Engineer: This site on an HTH araC/xylS-type domain-containing protein from Gammaproteobacteria mixes acidic loops and a few arginines with helices bearing alanine, leucine and tyrosine. How does a nanobody satisfy the charges while covering the nonpolar surface?

The target sequence is: MSSKLSGVLSEDQVHLEPDLNLLRLAKQVGEPAQYVSQTLSQQLDTNFFDFINRARVEAAKALLTNTVDSVLDIAYATGFNWRSSFYKAFRHYTNQTPSQYRNA

The starting nanobody is: QVQLVESGGGLVQAGDSLRLACAASGITSRIKSMGWFRQAPGKEREYIARIKWRDGDTYYADSVKGRYTISRDNAKNTAYLQMNSLKPEDTANYYCAARVPILLGGRLYLKIYWGQGTQVTVSS

Co-folded model of the target and the binder:
């Protein structure tokens, strides 16, 4: 199960879809939603929100360092619906603003 | 490179409908999805609708669900946003966006392209 979850991030980039939710993730891996949720908590010690947002922030870090795209473009390219939620998640996982990260 | 041109904005009354169009040109075969954002004065840009280019899967934000319909015409490389039952709160600059895959260090990411925006004003 956990390898299927990692696979849909690396192979299908499902975390970049702004409308991703637990049900859509479960459908993509071909498993019941409750089993996916259980695997996240028991095997990966996380939840859906943290699992997806961590992957989104990792994608944003790569775009910040490898492109000249604006912070706003990067937020919307990485699955965030709002600039404010992107900044909150980015700071949560990196302890930096996106601009601080790019300029470091 | 993808270029996006919006059209169809204007001034309407509450309860009216409008249809926005977004024509894509350039390397359009690589478009993964097209969507619409809006930005009201003094507010953040809001993601409101998206259609996946190949399979037609759609998404709508709760603020517009049931009132807006996104569609596509692959032959014309054009996305449409049908906006019904418009309210003054829908007044905003509407931006078309396209998501296109890019490869960085062997991994796929998305790059976003924007249109210029088209103004929709809904008077009470």
């Amino acid at each position: 199960m956990s390898s299927k979850l990692s696979g849909v991030l690396s192979e299908d980039q499902v975390h970049l879809e702004p409308d991703l939710n637990l049900l859509r993730l479960a459908k993509q891996v071909g498993e019941p939603a409750q089993y996916v949720s259980q695997t996240l908590s028991q095997q990966l010690d996380t939840n859906f929100f943290d699992f997806i947002n961590r992957a989104r922030v990792e994608a944003a870090k790569a775009l910040l360092t490898n492109t000249v795209d604006s912070v706003l473009d990067i937020a919307y390219a990485t699955g965030f619906n709002w600039r404010s939620s992107f900044y909150k998640a980015f700071r949560h996982y990196t302890n930096q603003t996106p601009s601080q990260y790019r300029n470091a | 490179q993808v270029q996006l041109v919006e059209s169809g904005g204007g001034l309407v009354q509450a309860g009216d409908s409008l249809r926005l169009a977004c024509a894509a040109s350039g390397i359009t075969s690589r478009i993964k999805s097209m969507g619409w954002f809006r930005q009201a004065p003094g507010k953040e840009r809001e993601y409101i609708a998206r259609i996946k280019w190949r399979d037609g899967d759609t998404y709508y934000a709760d603020s517009v669900k049931g009132r807006y319909t996104i569609s596509r015409d692959n032959a014309k490389n054009t996305a449409y946003l049908q906006m019904n039952s418009l309210k003054p709160e829908d007044t905003a600059n509407y931006y078309c966006a396209a998501r296109v895959p890019i490869l960085l260090g062997g991994r796929l990411y998305l790059k976003i392209y924007w249109g210029q925006g088209t103004q929709v004003t809904v008077s009470s």

Analyst: All the structures and outcomes here are computed predictions, untested by experiment. Numbering runs sequentially along each chain, without an antibody scheme. Every change is in the nanobody, and each mutant is compared with the parent sequence, the best design up to that point.

Engineer: What does Y109→I do in CDR3?

Analyst: It is predicted to impair binding severely. The tyrosine lies against target A59, A62 and L63, and a short, branched isoleucine probably cannot cover that patch as a ring does. The mutant has no reliably modelled binding mode, so its contacts cannot be read.

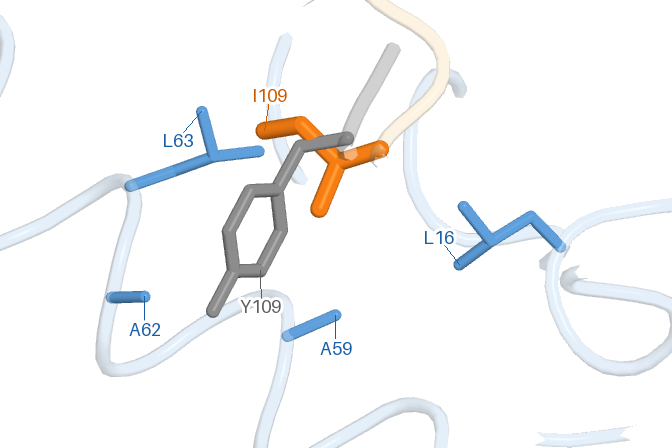
Y109→I near target L16, A59, A62 and L63, with the old side chain gray, the new one orange and target residues blue. These views use one predicted model apiece and draw its polar contacts as dashes; a bond that most other predictions lack is treated as absent in the text.

Engineer: And L104→Q, in the same loop?

Analyst: That is predicted to be deleterious. Leucine rests on target N66, whereas glutamine shifts to T67. Binder R107 gains target A62, but binder Y109 loses target A59, so the polar replacement may disturb how the loop sits.

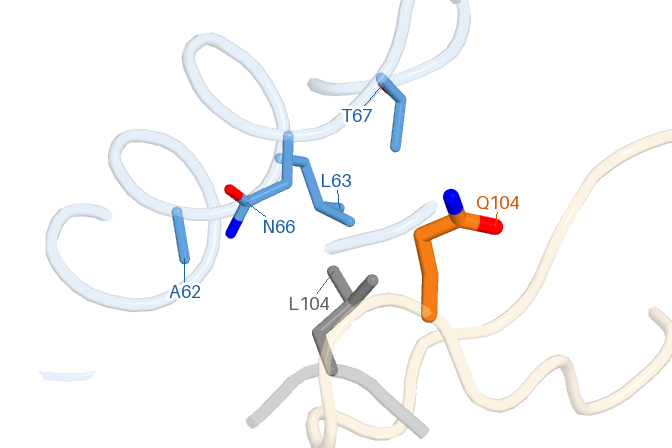
L104→Q beside target A62, L63, N66 and T67.

Engineer: What about K52→Y + L108→R, in CDR2 and CDR3?

Analyst: The pair is predicted to boost binding. Lysine only grazes target E17, while tyrosine hydrogen-bonds to E17 and D19 and lies against D19, plausibly because it offers both a hydroxyl and a broad face. At 108, a glancing contact with target Q13 becomes a hydrogen bond from the binder's backbone. Binder R50 also gains target P18 and N81. The credit cannot be divided here, and both changes enter the parent sequence.

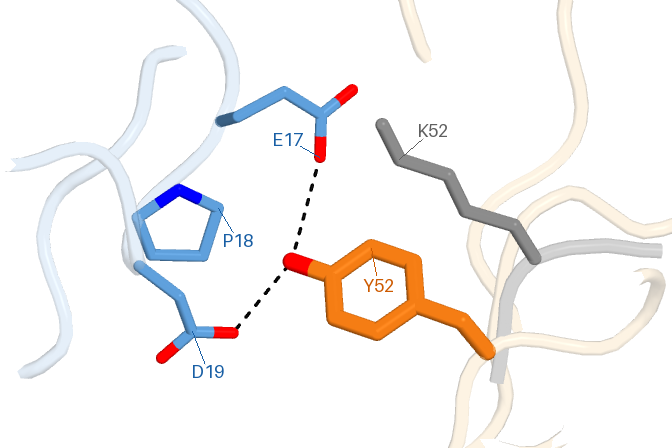
K52→Y beside target E17, P18 and D19.

Engineer: How does R108→Q + I112→L fare, both in CDR3?

Analyst: Predicted binding is greatly diminished. Glutamine loses the hydrogen bond to target Q13, and leucine slides from target D73 and Y76 to Y76 and A77. Binder R50 loses target P18 and N81, and binder Y52 its bond to target D19, suggesting a shift that reaches CDR2.

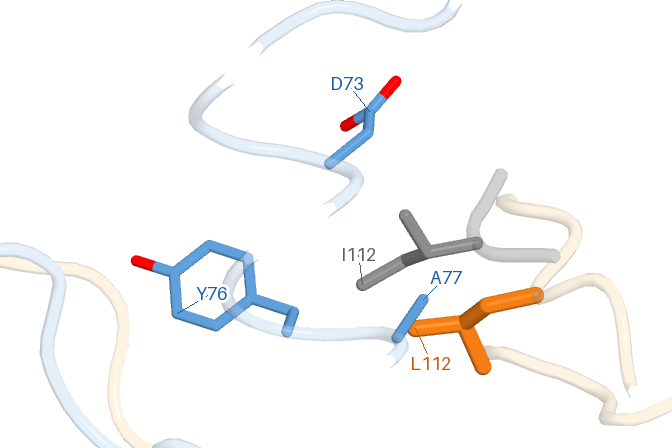
I112→L beside target D73, Y76 and A77.

Engineer: Suppose the pairing is K111→R + I112→L.

Analyst: This is predicted to impair binding. Arginine keeps the lysine's salt bridge to target D69, while leucine again trades target D73 for A77, with the same CDR2 losses. That repetition points toward the leucine's different branching, though it never appears alone.

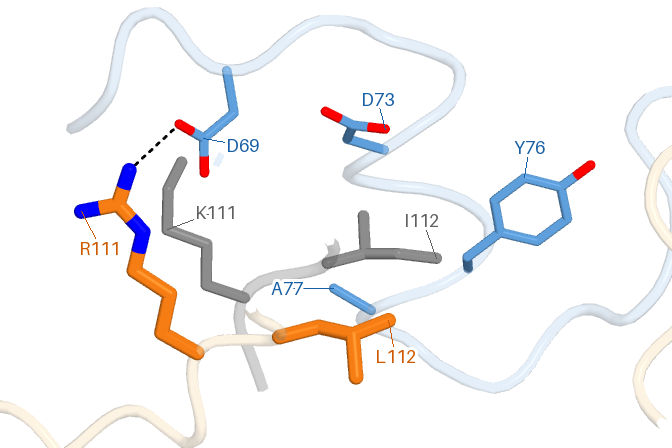
K111→R + I112→L beside target D69, D73, Y76 and A77.

Engineer: What happens with K32→D in CDR1 + R99→S in CDR3?

Analyst: They are predicted to be strongly deleterious. Both original residues form salt bridges with target E17, and the arginine also reaches target P18 and the L16 backbone. Neither replacement holds a steady contact. Removing two positive charges and adding a negative one probably suits this acidic loop poorly.

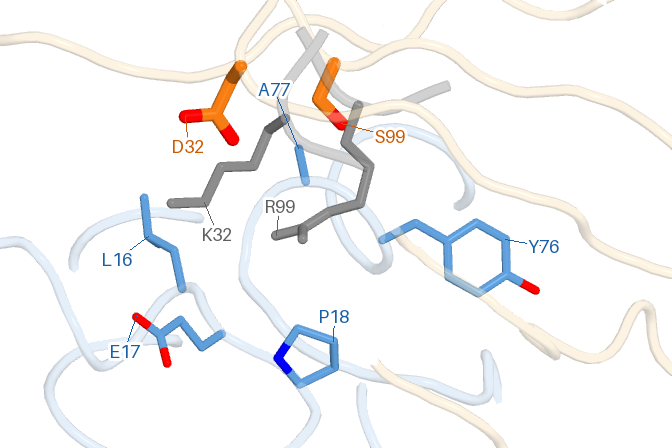
K32→D + R99→S near target L16, E17, P18, Y76 and A77.

Engineer: And K32→V + I112→H?

Analyst: Together they are predicted to diminish binding. Valine gives up the salt bridge and only brushes target E17, while histidine keeps target Y76 but loses D73. Either loss could be responsible.

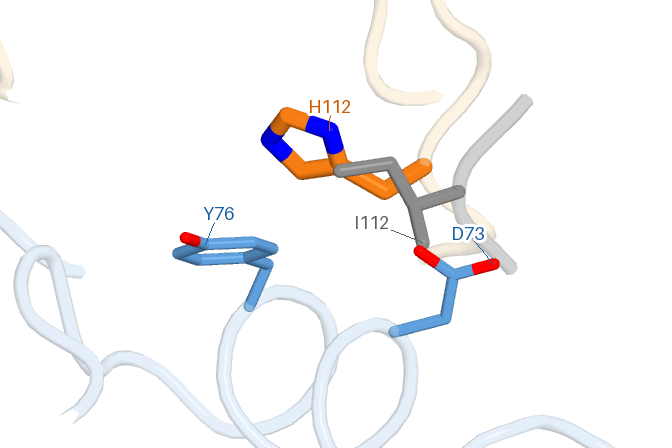
I112→H beside target D73 and Y76.

Engineer: Does R107→N in CDR3 matter?

Analyst: It is predicted to be neutral. Neither residue contacts the target steadily. Binder R108 loses its backbone hydrogen bond to target Q13, apparently at little cost. The parent sequence keeps R107.

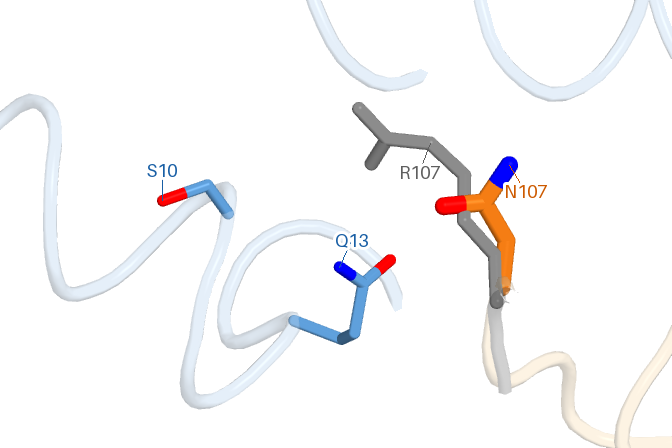
R107→N near target S10 and Q13.

Engineer: What about K32→Q alone?

Analyst: It is predicted to improve binding, and it joins the parent sequence. The residue's own contacts do not explain this, since a salt bridge to target E17 becomes a faint touch. But binder R54 now pairs with E17 as binder R99 lets go, and binder Y52 trades its hydrogen bond to E17 for packing against it and a bond to the target D19 backbone. The neighbors may simply find a better arrangement.

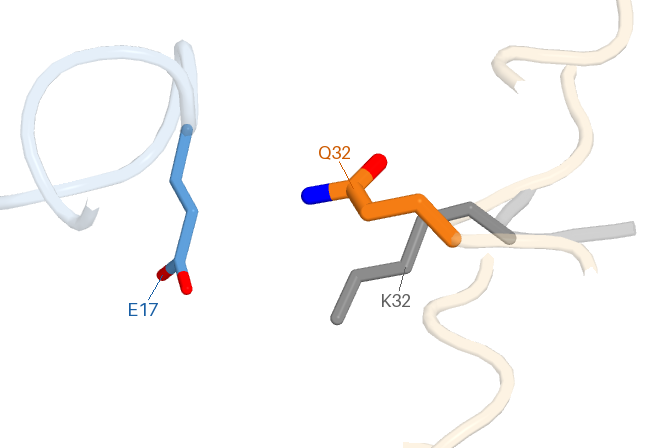
K32→Q beside target E17.

Engineer: How about S33→A in CDR1 + Y52→K?

Analyst: A large loss of binding is predicted. Position 33 has no steady contact either way. Lysine gives up the tyrosine's packing on target E17 and D19 and its hydrogen bonds to D19, while binder R50 and R54 also lose contacts. Opposite charge alone seems a poor substitute for the ring, although the alanine could contribute by altering its loop.

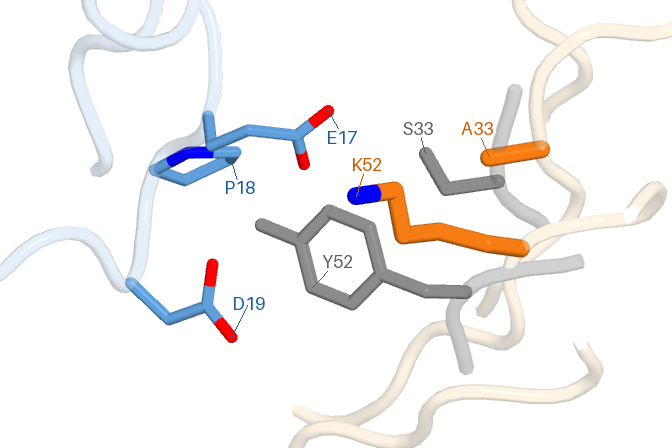
S33→A + Y52→K near target E17, P18 and D19.

Engineer: And Y59→M in CDR2 + R99→L?

Analyst: That combination is predicted to be deleterious. Methionine stays against target D19 but lacks the tyrosine's hydrogen bond to target R24. Leucine touches target A77, abandoning the arginine's contact with P18 and its bonds to the L16 and Y76 backbones, which a hydrocarbon side chain cannot make.

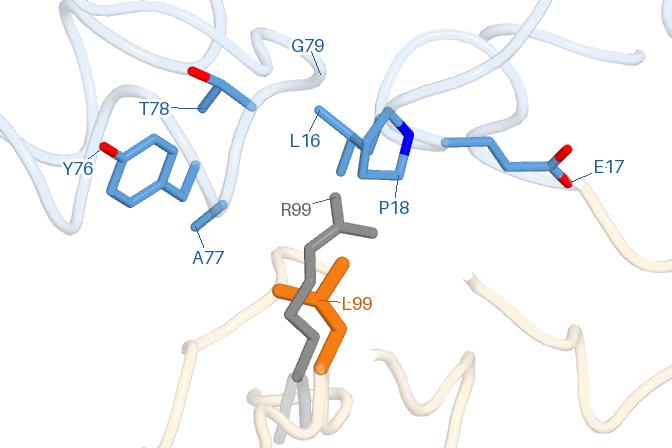
R99→L near target L16, E17, P18, Y76, A77, T78 and G79.

Engineer: What comes of D57→S in CDR2 + L110→M in CDR3?

Analyst: They are predicted to impair binding. Serine loses the aspartate's salt bridge to target R24, and methionine moves from target L16 to A77. Binder Y52 and R54 also lose target E17. With a charge pair and a nonpolar contact disturbed together, the cause is unresolved.

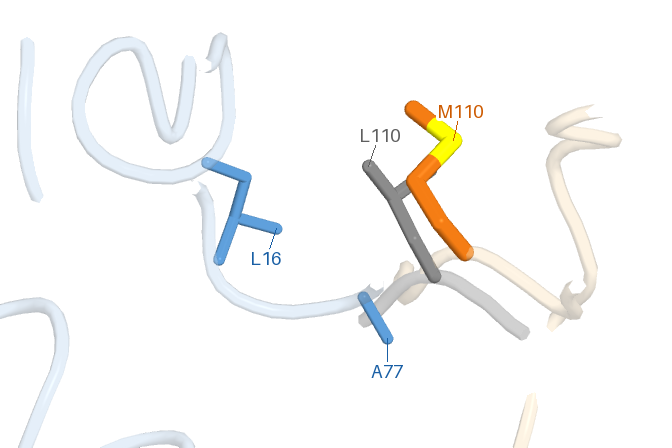
L110→M beside target L16 and A77.

Engineer: What about Q32→F + Y59→F?

Analyst: This mutant is predicted to boost binding, and it becomes the parent sequence. Where glutamine hardly reaches target E17, phenylalanine lies against both Q13 and E17. At 59, the ring keeps target D19 and replaces the hydrogen bond to R24 with packing. Polar side chains have carbon stretches that rings can cover, which may explain the gain, though neither change is isolated.

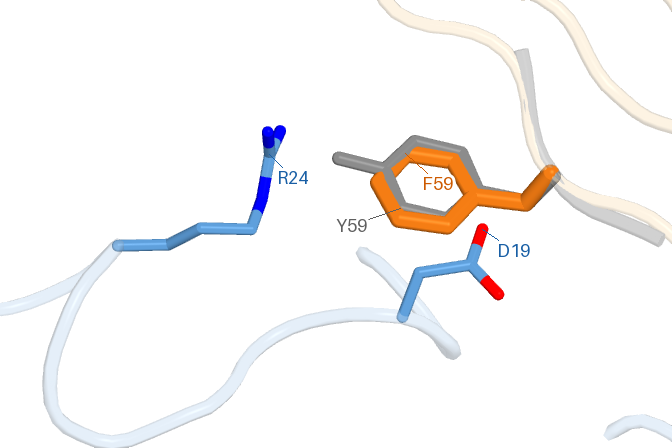
Y59→F beside target D19 and R24.

Engineer: And R108→S by itself?

Analyst: Predicted binding is essentially unchanged. In this parent sequence, the arginine rests on target Q13 and binds target E11 through a salt bridge and a hydrogen bond to its backbone. Serine makes only a bond from its own backbone to Q13. The arginine stays, but seems dispensable, hinting that Y52 drove their earlier joint gain.

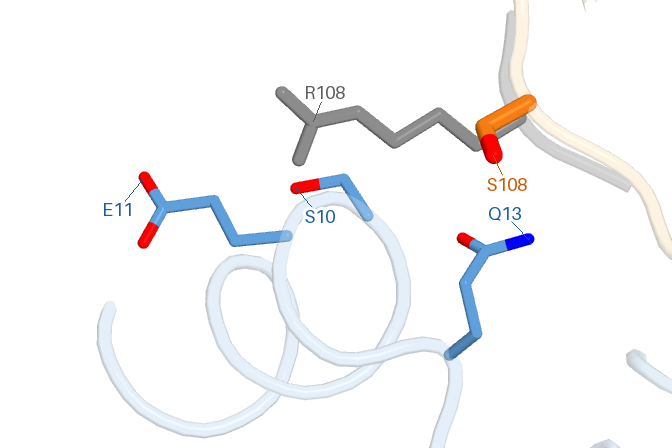
R108→S beside target S10, E11 and Q13.

Engineer: How does D55→L in CDR2 + L110→F turn out?

Analyst: It is predicted to diminish binding. Leucine forfeits the aspartate's salt bridge to target R24. Phenylalanine keeps target L16 and adds A77, yet binder F32 loses target Q13, and binder Y52 and R54 lose target E17. The lost charge pair, the added bulk or both may be responsible.

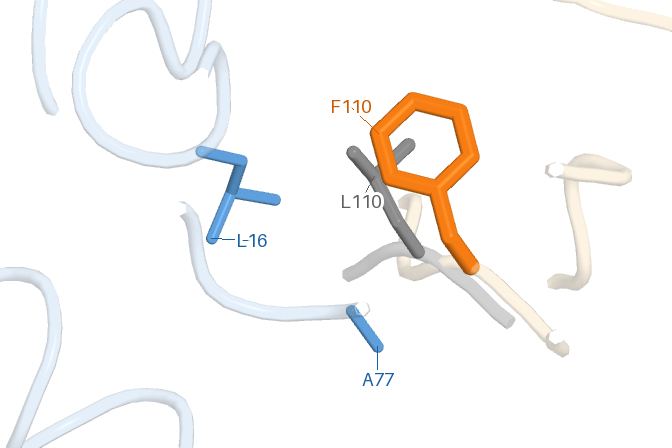
L110→F beside target L16 and A77.

Engineer: And Y52→N + I112→V?

Analyst: The prediction is strongly deleterious. Asparagine scarcely reaches target E17 and loses the tyrosine's hold on D19. Valine, like leucine before it, exchanges target D73 for A77, and binder R50 again loses target P18 and N81. Both smaller side chains probably fit their sites less well.

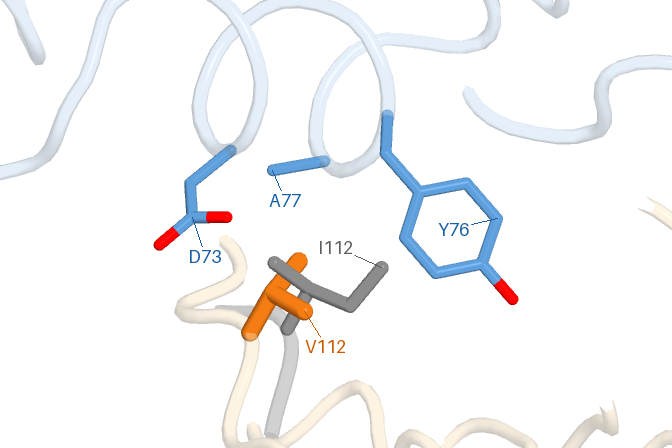
I112→V beside target D73, Y76 and A77.

Engineer: What does F59→Y + L110→S do?

Analyst: It is predicted to impair binding greatly. Tyrosine keeps target D19 but loses R24. Serine leaves target L16 and hydrogen-bonds to the A77 backbone, while binder F32 and R50 lose contacts. Since tyrosine served at 59 in earlier parent sequences, the lost leucine contact is the likelier cause, though that is an inference.

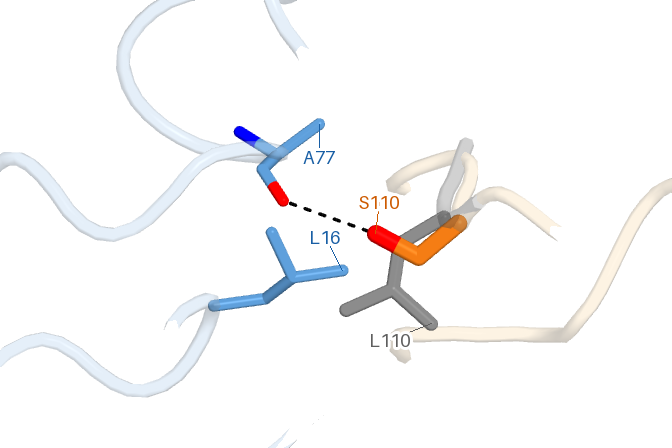
L110→S beside target L16 and A77.

Engineer: What about R99→L + Y109→K?

Analyst: Those changes are predicted to diminish binding sharply. Leucine again settles on target A77, losing P18 and the bond to the Y76 backbone. Lysine retains only target L63 of the tyrosine's patch, leaving A59 and A62. A flexible, charged chain is probably a poor cover for that nonpolar surface.

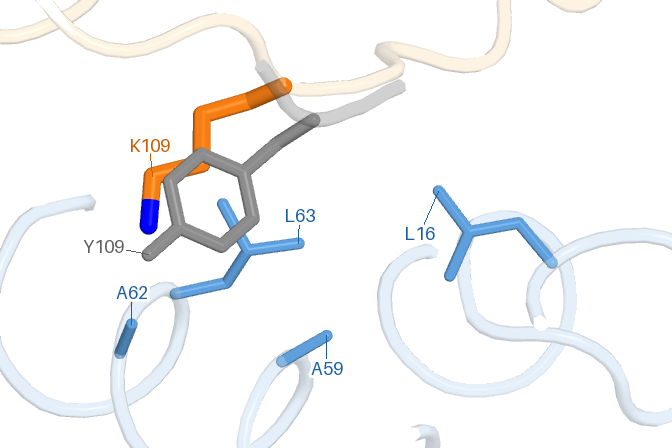
Y109→K near target L16, A59, A62 and L63.

Engineer: And Y52→N + D57→G?

Analyst: They are predicted to be highly deleterious. Neither new residue holds a steady contact, so the tyrosine's grip on target E17 and D19 and the aspartate's salt bridge to target R24 disappear. Binder R54 and D55 lose their salt bridges too, suggesting that these CDR2 contacts support one another.

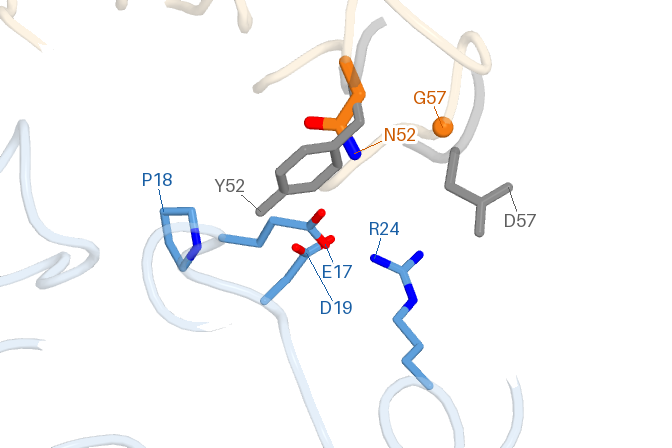
Y52→N + D57→G near target E17, P18, D19 and R24.

Engineer: Which design comes out best overall?

Analyst: The one carrying K32→F + K52→Y + Y59→F + L108→R. It is predicted to bind far better than the start, with a confidently modelled interface.

Its sequence is: QVQLVESGGGLVQAGDSLRLACAASGITSRIFSMGWFRQAPGKEREYIARIYWRDGDTFYADSVKGRYTISRDNAKNTAYLQMNSLKPEDTANYYCAARVPILLGGRRYLKIYWGQGTQVTVSS

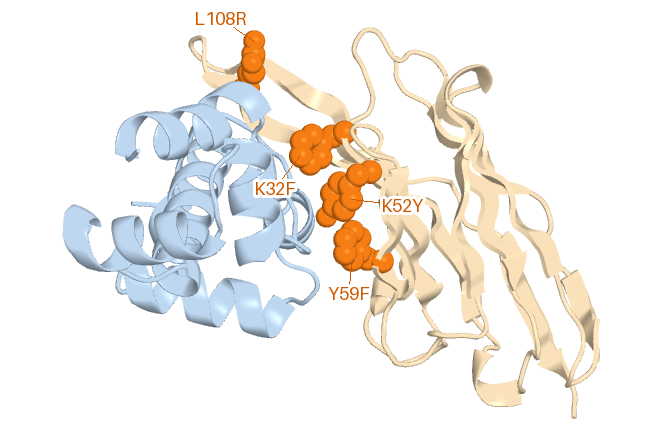
The final complex, with the target pale blue, the binder pale orange and side chains that differ from the start as orange spheres.

Engineer: So what does this target want from a binder?

Analyst: The predictions favor aromatic rings along its polar stretch: binder F32 on target Q13 and E17, Y52 on E17 and D19, and F59 on D19 and R24. Around them, they favor matched charges, with binder R50 pairing with target D19, R54 with E17, D55 and D57 with R24, and K111 with D69.

In CDR3, they favor binder Y109 over target A59, A62 and L63, leucine at 104, L110 against target L16, I112 against target D73 and Y76, and R99 reaching target P18 and the Y76 backbone. Framework F37 and W114 also cover target Y76. Binder positions 107 and 108 look more tolerant.

The predictions argue against losing the rings at binder 52 or 109, removing R99 or the CDR2 aspartates, and assuming that similar nonpolar residues are interchangeable at 110 or 112, though much of that evidence comes from paired changes. Nor is every salt bridge worth keeping: at binder 32, an uncharged glutamine is predicted to serve better than lysine.